User: The target is MraZ, a bacterial transcriptional regulator, and I have an 80-residue minibinder for it. Where does the binder sit?

Target sequence: MFMGEFHHAIDSKGRLIIPSKFRQEIGDSFVITRGMDGCLFGYPMDQWNKLEAQLDKLPLTKKDARAFTRFFYSAATEVEFDKQGRINLSAPLIKFAKLQKNCVVVGVSDRIEIWDAENWDKFSEEAEENFEDISEKMTDFDF

Starting binder: GPPTPSERAELQREIDALFDRLEARYRGHPRARRAARRLRRLMPRYDFAYRLFLYLELAVYEQDPDAIIEIGRREVRRLQ

The predicted pose of the binder on its target:
Amino acid sequence: MFMGEFHHAIDSKGRLIIPSKFRQEIGDSFVITRGMDGCLFGYPMDQWNKLEAQLDKLPLTKKDARAFTRFFYSAATEVEFDKQGRINLSAPLIKFAKLQKNCVVVGVSDRIEIWDAENWDKFSEEAEENFEDISEKMTDFDF
Amino acid sequence: GPPTPSERAELQREIDALFDRLEARYRGHPRARRAARRLRRLMPRYDFAYRLFLYLELAVYEQDPDAIIEIGRREVRRLQ
């Protein structure tokens, strides 16, 4: 399980330190893909393989299988840690997430997320506002 | 390119089938059933690609009520 926020800078070569706490649970490599809200998702390889297996079980026509395969794989990149615990993010992924300099690596249960730090601050502020509105209209969440 | 209407409809059918199964499976587990119902209402707020990923994740953990609850908590936080 991944939990917490860790602040690191991306270097000029697109390398970003992943916290050792997360690296211990990930192992040697993991998959980075496009996330939601302008972040990147990082999945441990075993979790990625489980998602892959579920995709393969879908009873799809060849046409629909191509589309779902495209959305599942098109931005996905397997990355490995170097000896300093850094990953190398591709230019398309950096551009998608608008990573400038300061990044936030966030644990979100079975995945990590990588955010531009300014976008993370804006996202967190907007989420607090929406939570108050959602809470006023909410069905009961007993978590 | 963007998903076609046919592709969106197919994913929606799979999503509906999954949540029908989750709600039935957890009739006797109020917390997991509420999490499933909340996740179902949140699905339209996501784009096609994330709907696919979240669907696949929920299918991985379909038989694990604690995982369904934790995913529900995660997604409520995300959209707040």

Model: The site is largely helical, with a hydrophobic surface that includes the target's Leu55, Leu58, Phe68, Phe71 and Phe72, next to a more polar stretch from Val108 to Glu113. The binder's third helix supplies much of the contact, supported by its other three. All structures and effects on binding described here come from computational prediction, not from experiments.

User: Take the best design so far as the baseline in each round. What does A59K do in the binder's third helix?

Model: It is predicted to be very harmful. The binder's Ala59 rests against the target's Gln54, and with lysine there the complex cannot be placed reliably. A long, charged side chain probably lacks room where a methyl group fits.

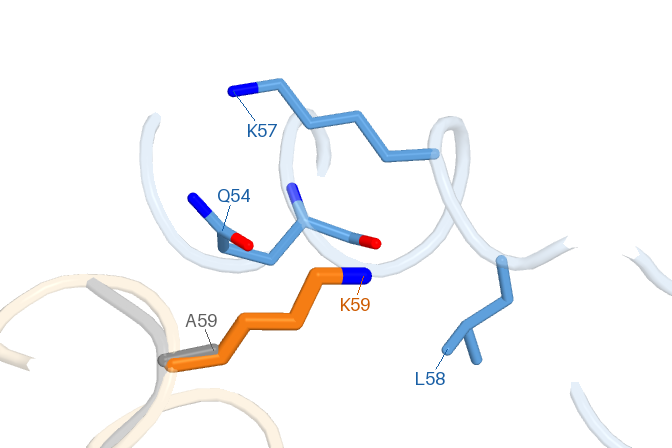
A59K is overlaid on the baseline pose, with the old side chain gray, the new one orange, and the target's Gln54, Lys57 and Leu58 blue. The close-ups each come from a single predicted structure, whose polar contacts are dashed; the description keeps to bonds found in a majority of the models.

User: What about L11V, in the first helix?

Model: This mutation is predicted to be harmful. Valine still meets the target's Phe68, as leucine does, but the binder's Glu10 loses the target's Leu60, and its Arg78 loses a salt bridge to the target's Asp37. The shorter side chain may make the binder settle differently.

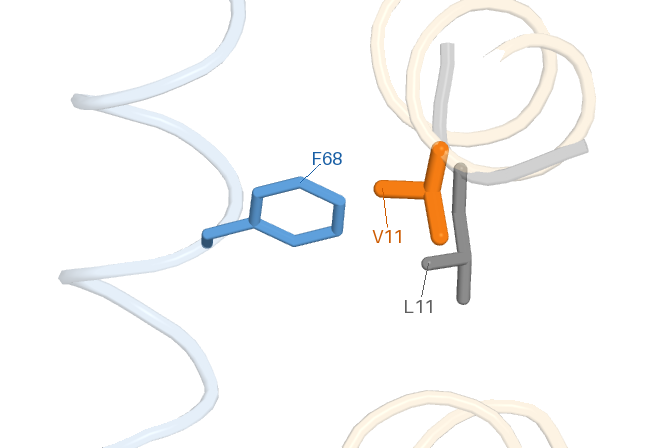
L11V appears beside the target's Phe68, with the old binder laid onto the new pose.

User: And L56S, in the third helix?

Model: Serine is predicted to be severely harmful. The binder's Leu56 lies among the target's Gln54, Leu55 and Phe72, whereas the variant has no dependable docked arrangement. A small polar residue likely leaves that mostly greasy space unfilled.

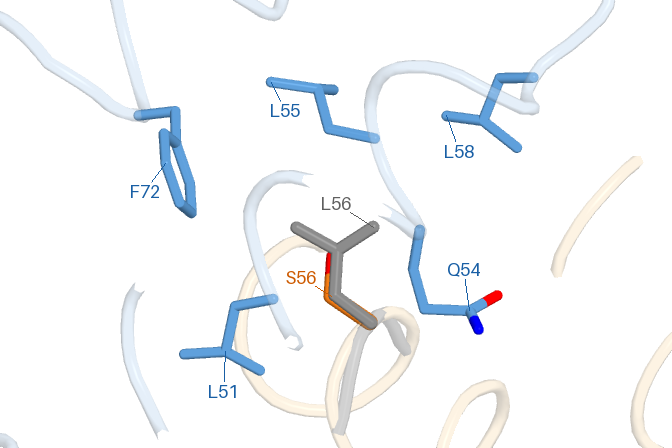
L56S is overlaid on the baseline pose among the target's Leu51, Gln54, Leu55, Leu58 and Phe72.

User: How does E70R fare in the fourth helix?

Model: It is predicted to be helpful, and it joins the baseline. The binder's Glu70 has no consistent partner, but arginine lies against the target's Ser109, hydrogen-bonds to it and forms a salt bridge with its neighbor Asp110. Reversing the charge appears to suit this acidic spot.

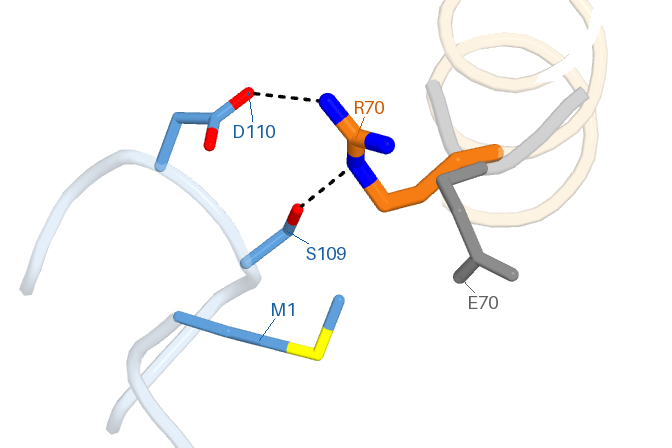
E70R is shown with the target's Met1, Ser109 and Asp110.

User: What happens with G1W, at the binder's N-terminus?

Model: The prediction is that it is very harmful. Glycine only grazes the target's Phe71, while tryptophan covers the target's Ala67, Phe68 and Phe71. However, the binder's Pro3 comes off Phe71, and its Glu10 and Phe48 come off Phe68. Although the binder's Ala49 now reaches Phe71, the big ring seems to displace better packing than it supplies.

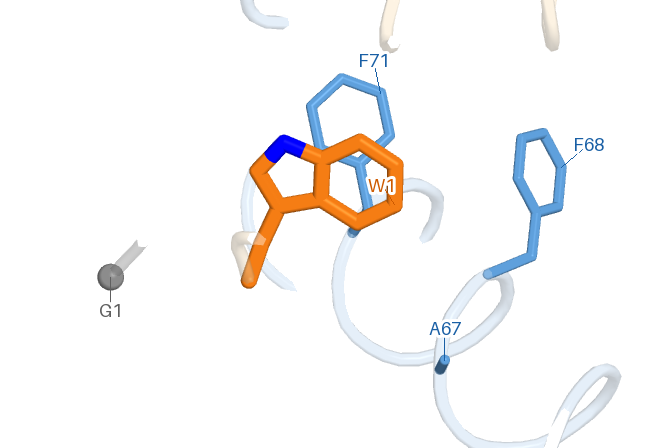
G1W appears with the target's Ala67, Phe68 and Phe71, with the old binder laid onto the new pose.

User: And Q80L, at the other end?

Model: That one is predicted to be harmful. In the baseline, the binder's Gln80 touches the target's Ala127 and Ile134. Leucine moves to the target's Phe131, and the binder's Arg70 loses its packing against the target's Ser109. The new hydrophobic contact apparently does not repay those losses.

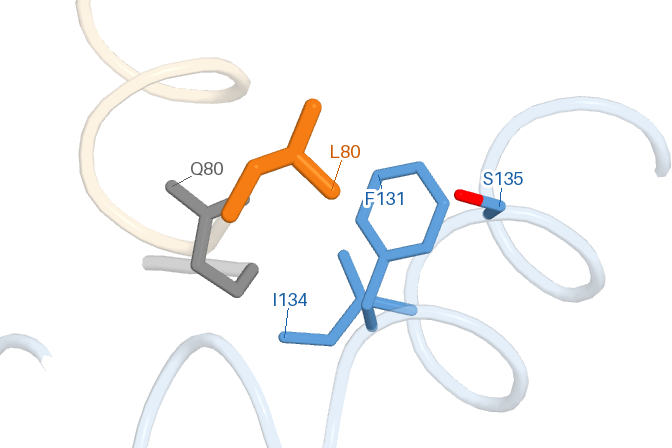
Q80L appears near the target's Phe131, Ile134 and Ser135, with the old binder laid onto the new pose.

User: What does V76M do in the fourth helix?

Model: It is predicted to be harmless, with no real gain, so valine stays. The binder's Val76 just brushes the target's Ile134, and methionine adds only a glancing touch on the target's Met138, probably too little to matter.

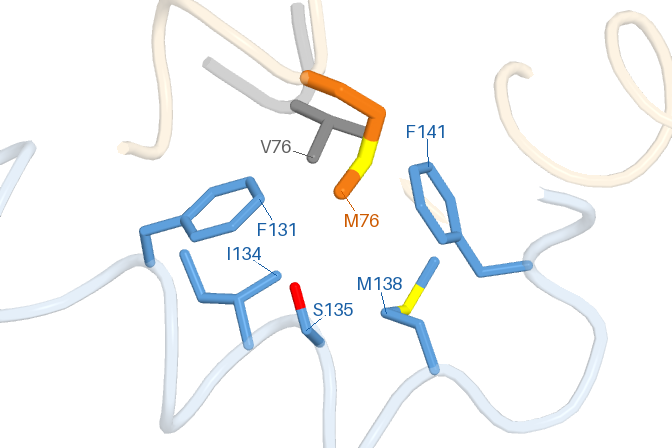
V76M is shown with the target's Phe131, Ile134, Met138 and Phe141.

User: Back in the first helix, what about L11E?

Model: Glutamate is predicted to be highly harmful. The binder's Leu11 sits against the target's Phe68, and no trustworthy complex emerges with a charge in its place. Together with the valine round, this suggests the position needs both hydrophobic character and leucine's reach.

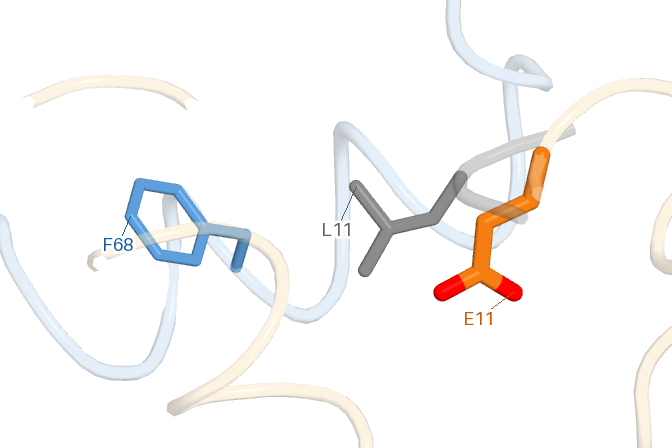
L11E is shown beside the target's Phe68.

User: How does E57W turn out, in the third helix?

Model: It is predicted to be very harmful. The binder's Glu57 lies near the target's Asp110, a seemingly unfavorable pairing of negative charges, yet tryptophan leaves the binder's placement uncertain. The ring may simply be too bulky here.

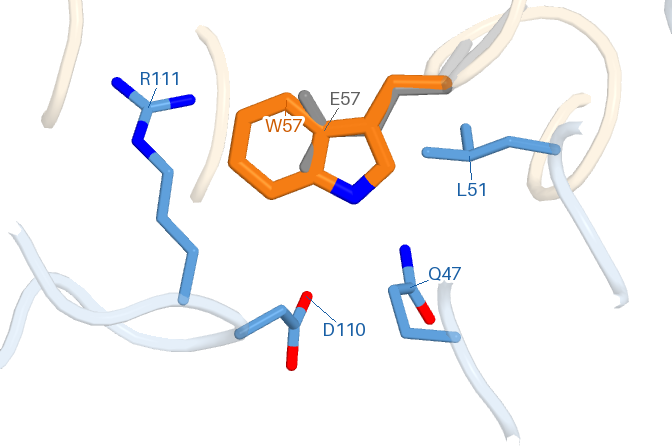
E57W is overlaid on the baseline pose near the target's Gln47, Leu51, Asp110 and Arg111.

User: What about P3F, in the binder's opening loop?

Model: A harmful effect is predicted. Proline touches the target's Phe71, and phenylalanine extends to the target's Ala67 and Phe68 too. The binder's Ala49 gains Phe71, but its Phe48 loses both target rings and its Glu10 loses Phe68. As with G1W, an added aromatic seems to compete for surface the binder already uses.

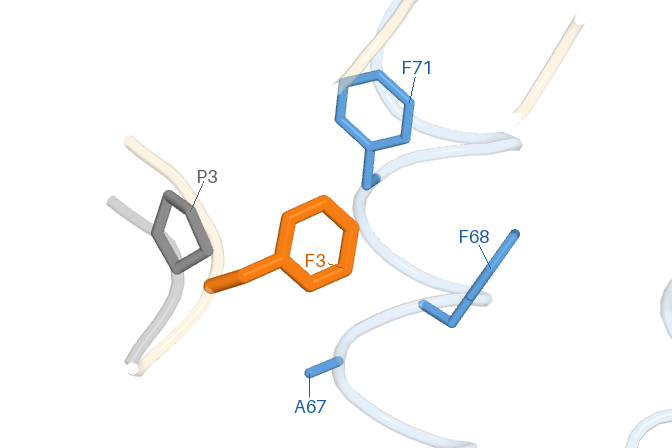
P3F is shown with the target's Ala67, Phe68 and Phe71.

User: And V60D, in the third helix?

Model: This mutation is predicted to be strongly harmful. The binder's Val60 nestles against the target's Lys50, Leu51 and Gln54. Aspartate loses Leu51, which the binder's Leu56 picks up, and the binder's Tyr61 and Arg70 lose packing too. Partly burying a carboxylate likely costs more than the nearby lysine can repay.

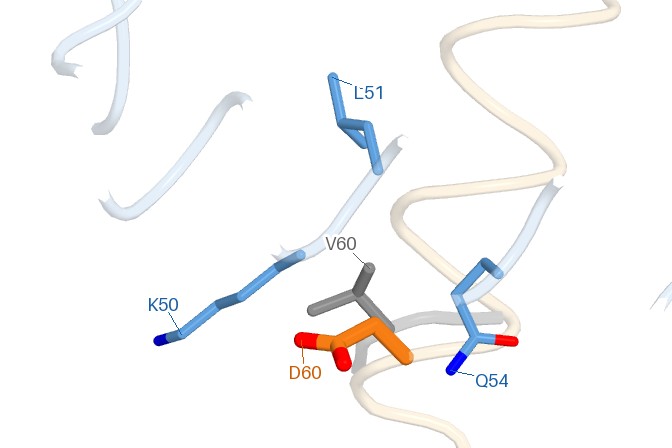
V60D is shown with the target's Lys50, Leu51 and Gln54.

User: What does Y55F do in the same helix?

Model: It is predicted to be harmless, about level with the baseline, which keeps tyrosine. Either ring leans on the target's Leu58, so the hydroxyl looks dispensable. The binder's Glu14 loses touch with the target's Pro59 at no evident cost.

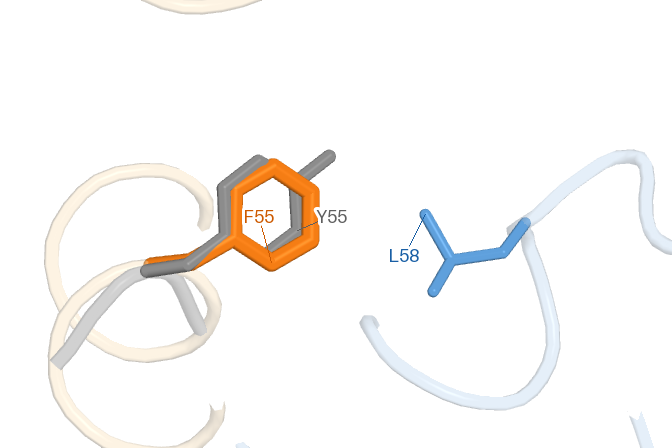
Y55F is shown beside the target's Leu58.

User: How about R41L, in the second helix?

Model: Leucine here is predicted to be harmful. The binder's Arg41 only skims the target's Asp140, while leucine settles against the target's Phe141. These contacts do not explain the setback.

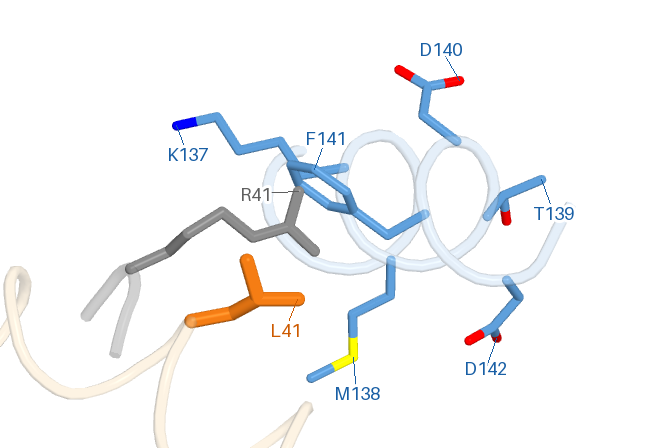
R41L is shown along the target's Lys137 to Asp142.

User: What comes of E14L, in the first helix?

Model: It is predicted to be helpful, and the baseline becomes E70R+E14L. The binder's Glu14 lies against the target's Leu58 and Pro59, whereas leucine makes only light contact with the target's Leu58, Leu60 and Phe68. Tighter packing therefore doesn't account for the gain, which may come from removing a charge beside a hydrophobic patch.

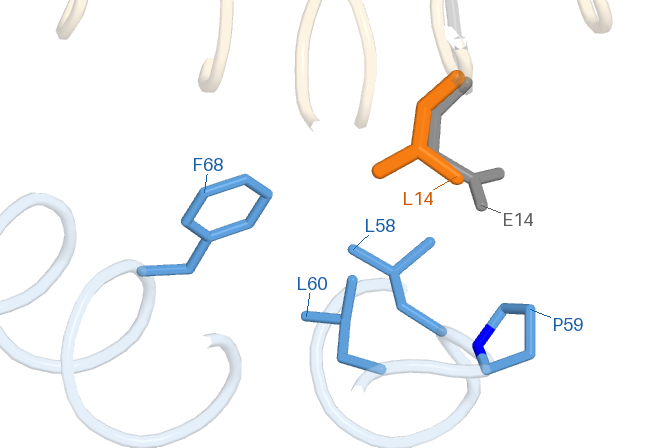
E14L is shown with the target's Leu58, Pro59, Leu60 and Phe68.

User: And Y50T, in the third helix?

Model: Threonine is predicted to be harmful. The binder's Tyr50 spans the target's Met36, Phe41 and Arg111, hydrogen-bonding to that arginine, and threonine keeps only Met36. Elsewhere, the target's Phe143 trades the binder's Arg37 for its Arg73. Threonine retains a hydroxyl but presumably lacks the ring's reach and breadth.

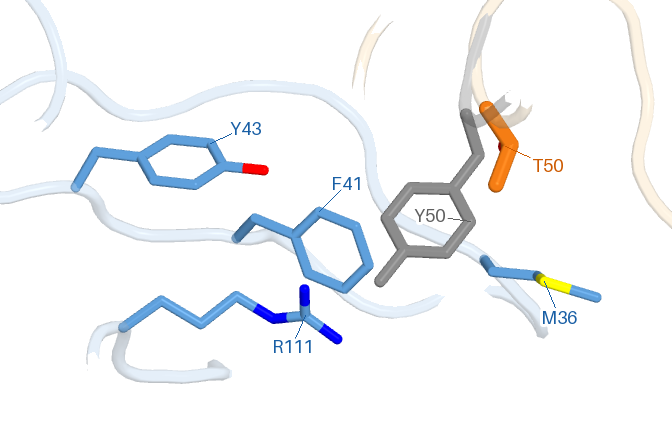
Y50T is shown with the target's Met36, Phe41, Tyr43 and Arg111.

User: What does R38A do in the second helix?

Model: The mutation is predicted to be helpful and is carried into the baseline. The binder's Arg38 touches the target's Met138 and forms a salt bridge with its Asp142, while alanine meets the target's Phe141 and Phe143. The binder's Ala35 also gains Phe143, and its Arg34 and Arg73 hydrogen-bond to the backbone of Asp142 and Phe143, respectively. A small side chain seems to let the target's tail tuck in closer.

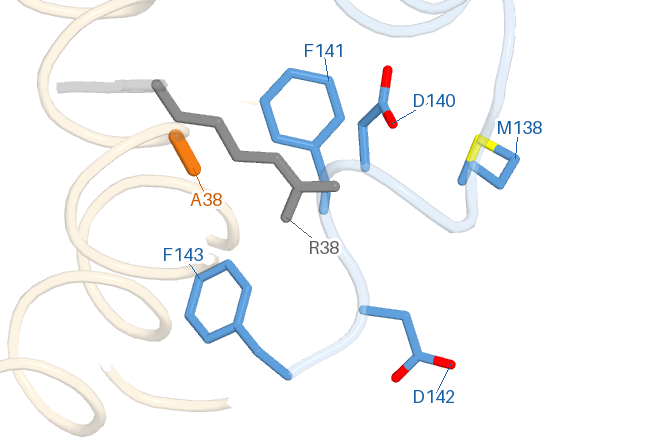
R38A is shown with the target's Met138 and Asp140 to Phe143.

User: What about R74H, in the fourth helix?

Model: It is predicted to be very harmful. The binder's Arg74 stretches across the target's Val108, Ser109 and Arg111, despite that arginine's matching charge. Histidine keeps only Val108, and the binder's Arg70 loses its salt bridge to the target's Asp110, though its Leu14 gains the target's Phe68. Arginine's length may help seat this helix.

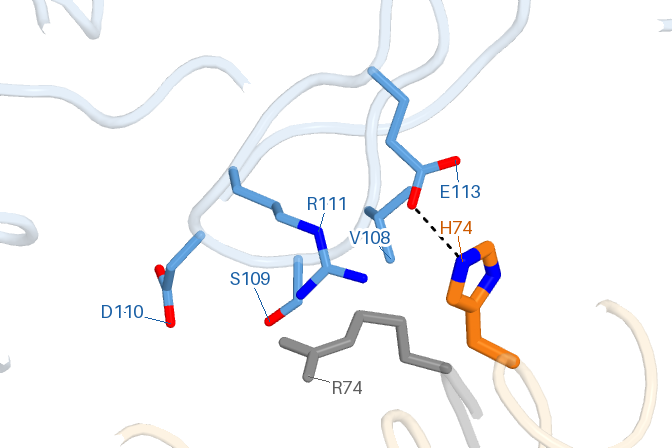
R74H is shown with the target's Val108, Ser109, Asp110, Arg111 and Glu113.

User: And R41I, in the second helix?

Model: Isoleucine is predicted to be harmless but no better, so arginine stays. In this baseline, the binder's Arg41 forms a salt bridge with the target's Asp140 and lies against its Phe141, while isoleucine simply touches Asp140. The salt bridge thus looks dispensable. R41L belongs to a different baseline, so the contrast need not reflect side-chain shape.

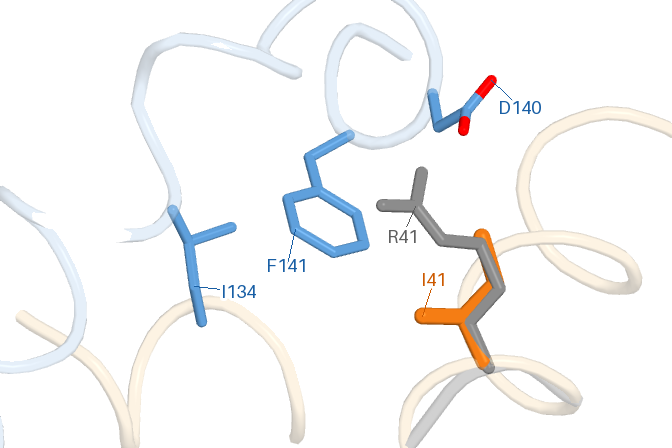
R41I is shown with the target's Ile134, Asp140 and Phe141.

User: Which design is best overall?

Model: E14L+R38A+E70R is predicted to be far better than the start, with a confidently modelled interface.

Its sequence: GPPTPSERAELQRLIDALFDRLEARYRGHPRARRAARALRRLMPRYDFAYRLFLYLELAVYEQDPDAIIRIGRREVRRLQ

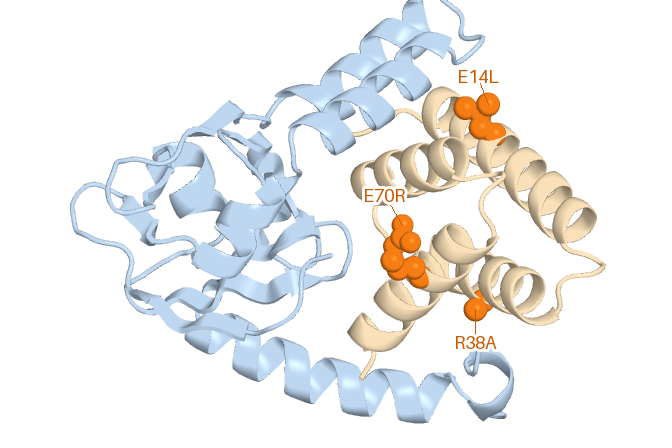
The whole complex shows the target in pale blue and the binder in pale orange, with the side chains of E14L+R38A+E70R as orange spheres.

User: So what does this target want from a binder?

Model: The predictions favor a closely fitted hydrophobic center. The binder's Leu11 meets the target's Phe68, while its Leu56, small Ala59 and Val60 line the target helix around Gln54. The binder's Phe48 and Phe53 also contact target aromatics, though neither is varied here, and its position 55 accepts tyrosine or phenylalanine.

Around that center, they favor long side chains, with the binder's Tyr50 and Arg74 reaching the target's Arg111 and its positive Arg70 facing the target's Asp110. They also prefer leucine to glutamate at binder position 14, and a small residue at 38, beside the target's aromatic tail.

They argue against charges at binder positions 11, 59 and 60, shorter side chains at 11, 50, 56 and 74, leucine at 41 or 80, and bulky aromatics at 1, 3 or 57. An added contact is a poor trade when it displaces packing the binder already has.